Target, the Holliday junction resolvase RecU: MTNREQEALRRSYRGKVSRCQGAFFEQMISAACNLYRERQIADIEKTPEPMQPTKDLGGGKFIAHYTGKGQADYKGFLWGGRAVNFEAKYTDSGKMMQDRVTKDQTERLERAQQYGGVAFVLCSFGSVAFYRIPWVVWRDMKGNFGRKYIMPADVEQYRVKIGAPGVPLFLEGLEAQSIEREEHS

Starting minibinder: MIVVRDEGAGISMEFDPETGELRVRAKIESEDDIEALFRLQWQLLQQASESEAIQALMERFSEWLRRLVE

The site combines a helical stretch of the target, including Y13, K16, V17, C20, Q21, F24 and M28, with loops around S127–V128 and I162–G166. The binder lays two helices across it, with I34, F38, W42 and L45 on the first and S62, L65 and V69 on the second. All structures here are computed, and each shift in binding is a prediction rather than a measurement.

The mutant E31W/L45V is predicted to bind much more weakly than the starting design. Binder E31 forms a hydrogen bond with target S12 and a salt bridge with target R19, both of which tryptophan gives up for nonpolar contact extending to V17 and C20. The preceding binder loop also loses its backbone hydrogen bonds to target Y13. V45 still touches target V128 and adds I162. The lost polar pairings may be responsible, but the two changes are not separated.

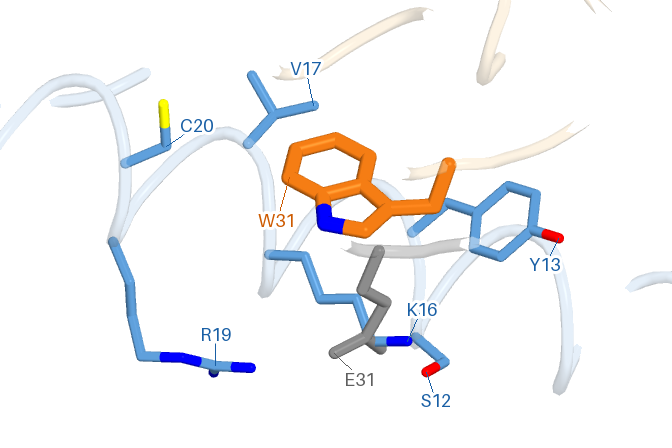
E31W beside target S12, K16 and R19, with the old side chain in gray, the new one in orange and target residues in blue. In every panel, a dashed line is a polar contact in that particular model; a bond that most other predictions lack is treated as absent in the text.

For I34W/E59K, predicted binding is far weaker than at the start, and no reliable bound arrangement emerges. Binder I34 sits against target Y13, K16 and V17, where tryptophan may be too bulky. E59K puts a positive charge in place of the salt-bridge partner of target R159. Either could disrupt the complex.

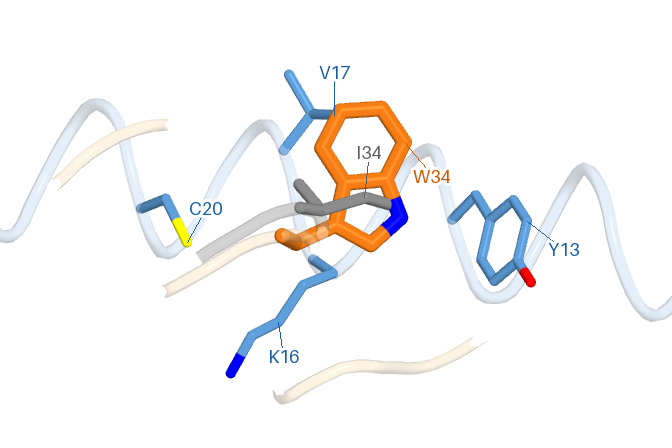
I34W laid onto the earlier pose, near target Y13, K16, V17 and C20.

I28K/S49G is predicted to bind more tightly and becomes the current lead. Both changes lie in binder loops. I28 rests on target Y13, whereas lysine finds no lasting partner, and glycine only grazes A164 of the target loop that serine skirted. Some hydrogen bonds to target S12 and Y13 disappear, but binder D32, I34 and L45 gain contact with target Y13, C20 and F24, respectively. The benefit may come from this reseating of the first helix.

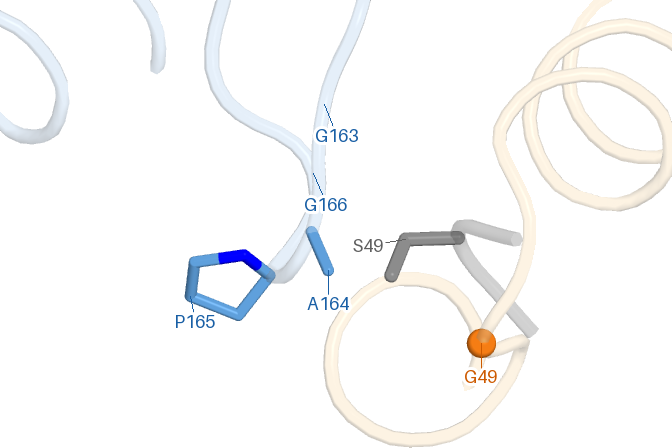
S49G beside the target loop from G163 to G166.

With L45F/L65Y, predicted binding falls far below that of the current lead. F45 keeps leucine's contact with target F24 and reaches M28, while neighboring binder Q46 leaves target P165. L65 lightly touches target V17 and Q21, and tyrosine brushes only Q21. The rings may fit poorly, though the contacts do little to explain so large a loss.

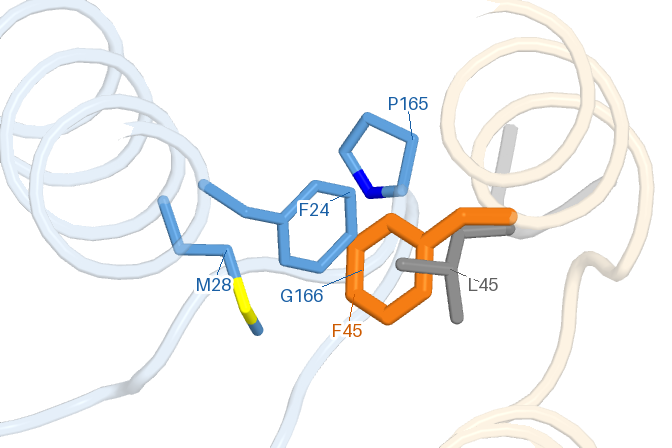
L45F near target F24, M28, P165 and G166.

F38Y alone is predicted to bind more weakly. Both rings lie against target C20, Q21 and F24, in the middle of the interface. With contacts unchanged, a plausible cost is moving the polar hydroxyl out of water into a close-fitting site.

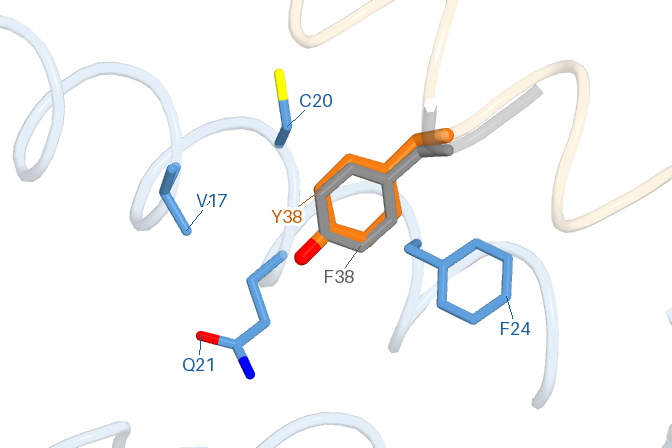
F38Y among target V17, C20, Q21 and F24.

Much weaker binding is predicted for F38A/L65H, whose position on the target cannot be modelled with confidence. Alanine removes the ring that covers target C20, Q21 and F24, and histidine brings a polar ring near target V17. Both plausibly erode the nonpolar center of the interface.

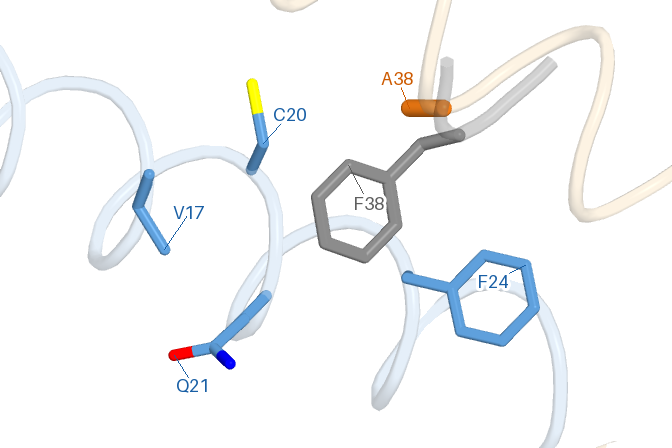
F38A laid onto the earlier pose, near target V17, C20, Q21 and F24.

The mutant I34V/E59S is expected to bind more weakly than the current lead. V34 touches the same target residues as isoleucine, Y13, K16, V17 and C20, but with one less carbon may fill the space less well. S59 trades glutamate's marginal contact with target V128 and R159 for a glancing one with S127. Binder S51 and I54 also leave target I162, so the cause is not isolated.

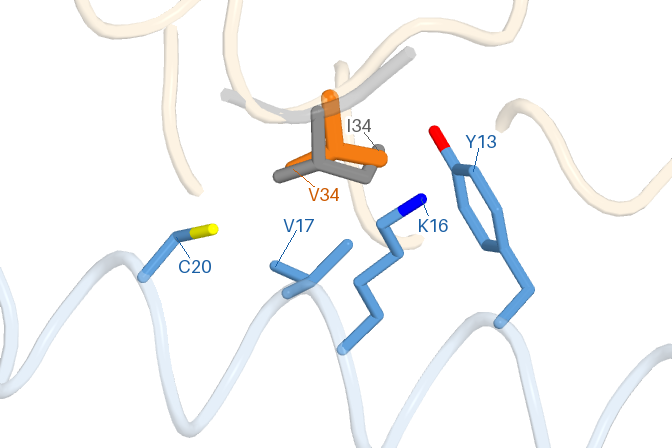
I34V against target Y13, K16, V17 and C20.

G49Y leaves predicted binding about the same and is not kept. Tyrosine, like glycine, only skims target A164, suggesting that this binder loop has room for a ring but little use for one.

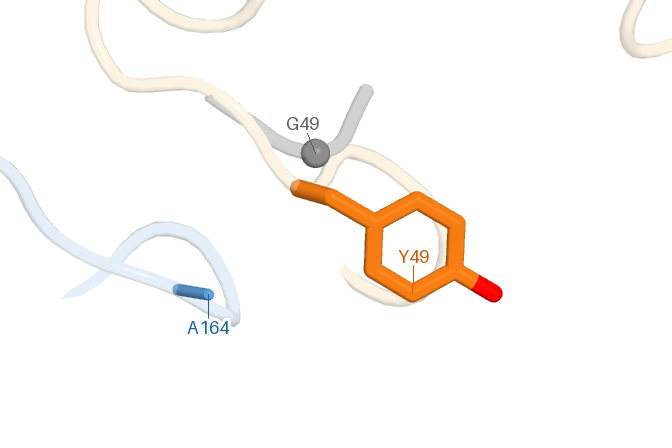
G49Y near target A164.

Tighter binding is predicted for M58L/S62D, which becomes the current lead. On the binder's second helix, M58 contacts target M28 and V128, and the branched leucine adds F24 and I162. S62 hardly reaches target G126, whereas aspartate settles against V128. Fuller coverage of this nonpolar patch may explain the gain, though neither change is tested alone.

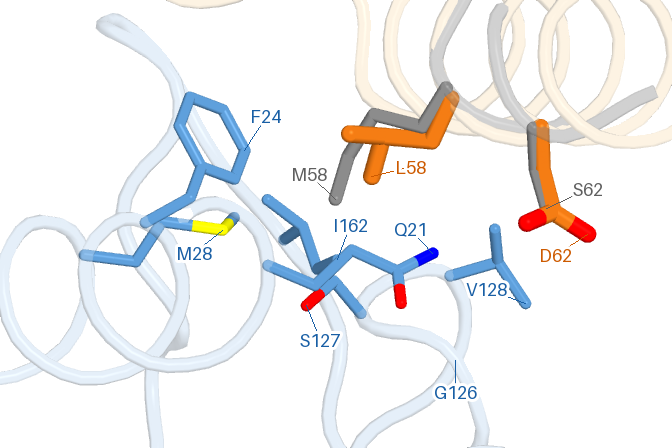
M58L and S62D near target F24, M28, S127, V128 and I162.

L37A makes no appreciable difference to predicted binding and is set aside. Although it lies on the binder's first helix, neither side chain keeps contact with the target.

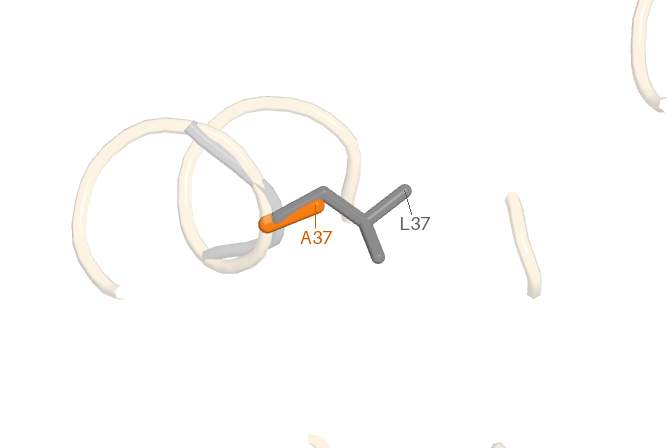
L37A, with no target residue close enough to draw.

E35D/V69L is predicted to bind more weakly. D35 gains a salt bridge with target K16, where glutamate only brushed C20. Near the end of the binder's second helix, V69 meets target Y13, R14 and V17, but leucine misses Y13. Binder contacts with target A31 and I162 also go. The compact valine may fit better, and the new charge pair evidently does not offset the losses.

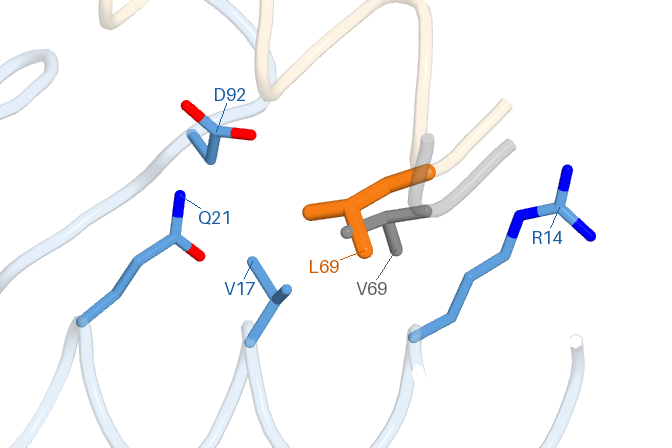
V69L near target R14, V17, Q21 and D92, with the old binder laid onto the new pose.

On its own, L65Y is predicted to bind far more weakly than the current lead. Both side chains touch target V17, but farther along the helix binder I54 loses target G163, and binder Q55 loses its hydrogen bond to the backbone of target V128. A large polar ring may unsettle the second helix, which could also account for the earlier mutants with tyrosine or histidine here.

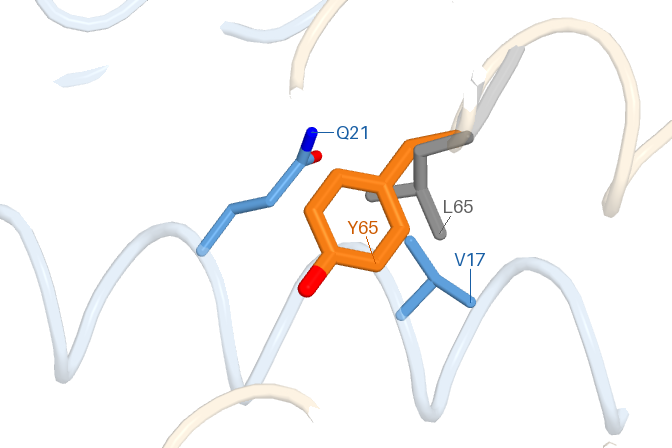
L65Y beside target V17 and Q21.

Combining F38Y with Q41R gives much weaker predicted binding. Y38 now donates or accepts a hydrogen bond at target Q21 but loses F24. Binder Q41 also rests on target F24, which the longer, charged arginine only grazes. Since F38Y alone cost less in an earlier lead, arginine probably adds to the penalty on this nonpolar surface.

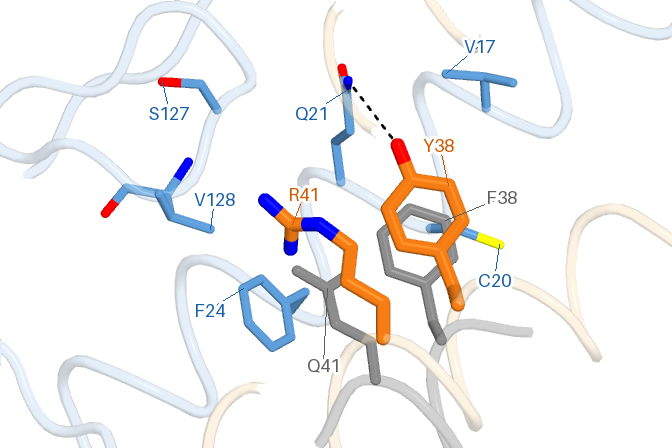
F38Y and Q41R near target C20, Q21, F24, S127 and V128.

A48H is predicted to bind more tightly and is carried forward as the current lead. Neither residue, at the end of the binder's first helix, holds a contact with the target. At the other end, binder S30 and E31 regain hydrogen bonds to target Y13 and S12, and binder E35 meets target K16, while contacts with target C20, I162 and P165 are lost. The effect appears indirect, and the contacts do not show how histidine causes it.

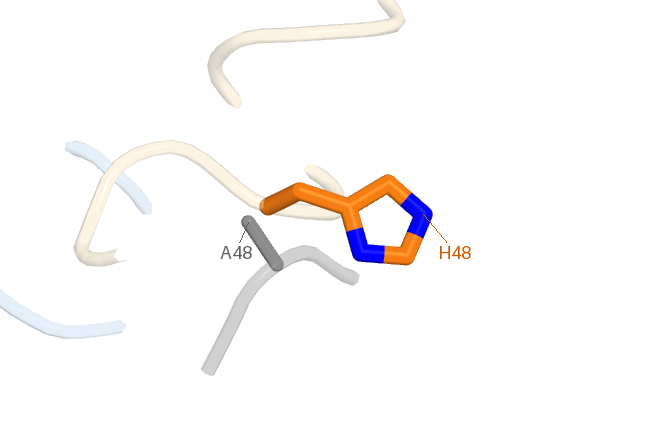
A48H, with no target residue within drawing range.

Predicted binding is essentially unchanged by A26V, which is not retained. The position lies on the binder's third strand, and neither side chain engages the target.

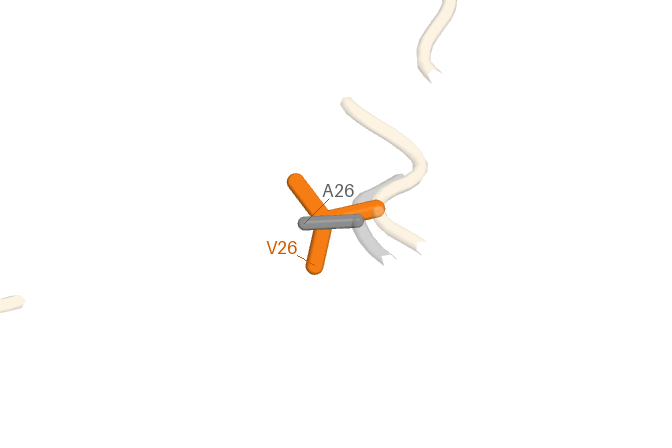
A26V, with no target residue nearby to show.

I2T is predicted to bind much more weakly. Neither residue on the binder's first strand contacts the target, yet binder S30 and E31 lose their hydrogen bonds to target Y13 and S12. A polar threonine may disturb the binder's own packing and shift that loop, although this is only an inference.

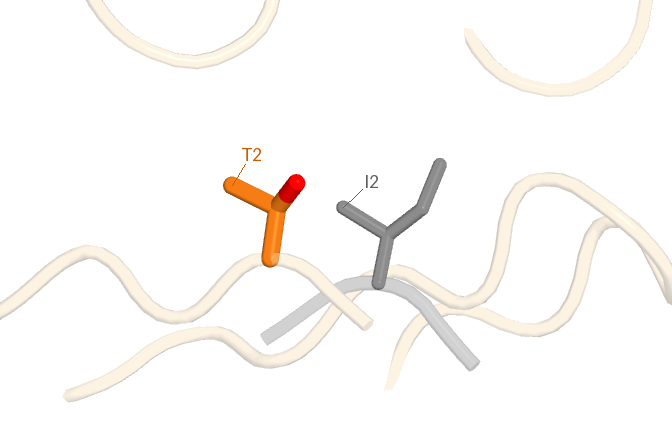
I2T with the old binder laid onto the new pose and no target residue close enough to draw.

For R23T, predicted binding stays about level, and the current lead stands. Neither side chain on the binder's third strand reaches the target consistently, so the charge seems dispensable.

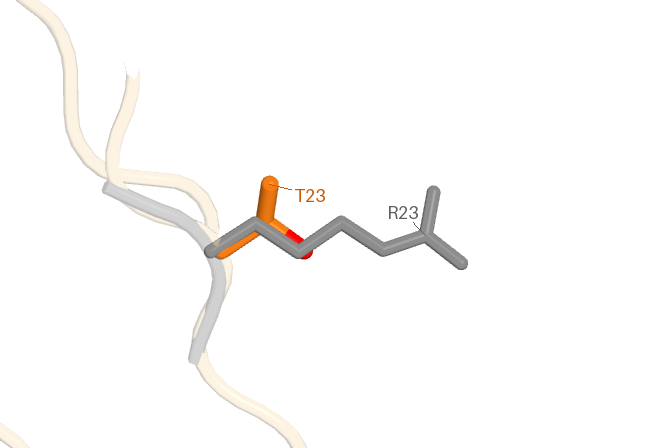
R23T, with no target residue near enough to appear.

The best design overall carries I28K, A48H, S49G, M58L and S62D. It is predicted to bind far more tightly than the starting design, with a confidently modelled interface.

Its sequence: MIVVRDEGAGISMEFDPETGELRVRAKKESEDDIEALFRLQWQLLQQHGESEAIQALLERFDEWLRRLVE

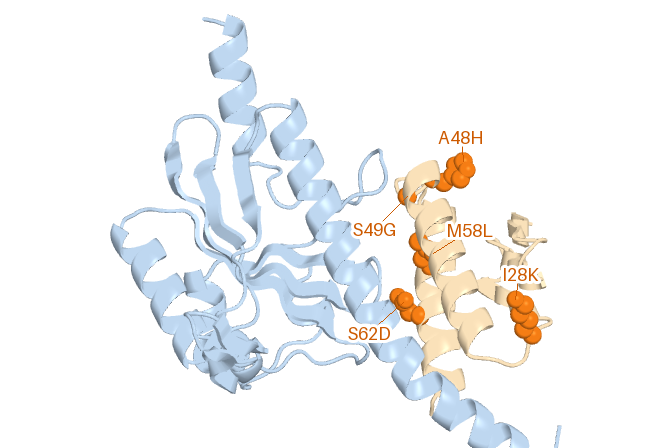
The final complex, with the target in pale blue, the binder in pale orange and side chains that differ from the start as orange spheres.

The predictions favor a closely fitted nonpolar center against RecU. Binder I34 covers target Y13, K16 and V17, and F38 covers C20 and Q21. Binder Q41, W42 and L45 lie over target F24, although W42 is never varied. On the second helix, the preferred residues are aliphatic: L58 against target V128, L65 against V17, and V69 against Y13, R14 and V17. Polar partners suit the rim, where binder E31 hydrogen-bonds to target S12, E35 pairs with K16, and D62 hydrogen-bonds to the side chain and backbone of S127.

The clearest things to avoid are tyrosine at binder position 38 or 65 and threonine at position 2, which lies outside the interface. Paired changes argue less firmly against resizing I34, L45 or V69, shrinking F38, replacing E31 or E59, and placing arginine at 41. Binder positions 23, 26, 37 and 49 tolerate the substitutions tried, while histidine at 48 is favored without directly engaging the target.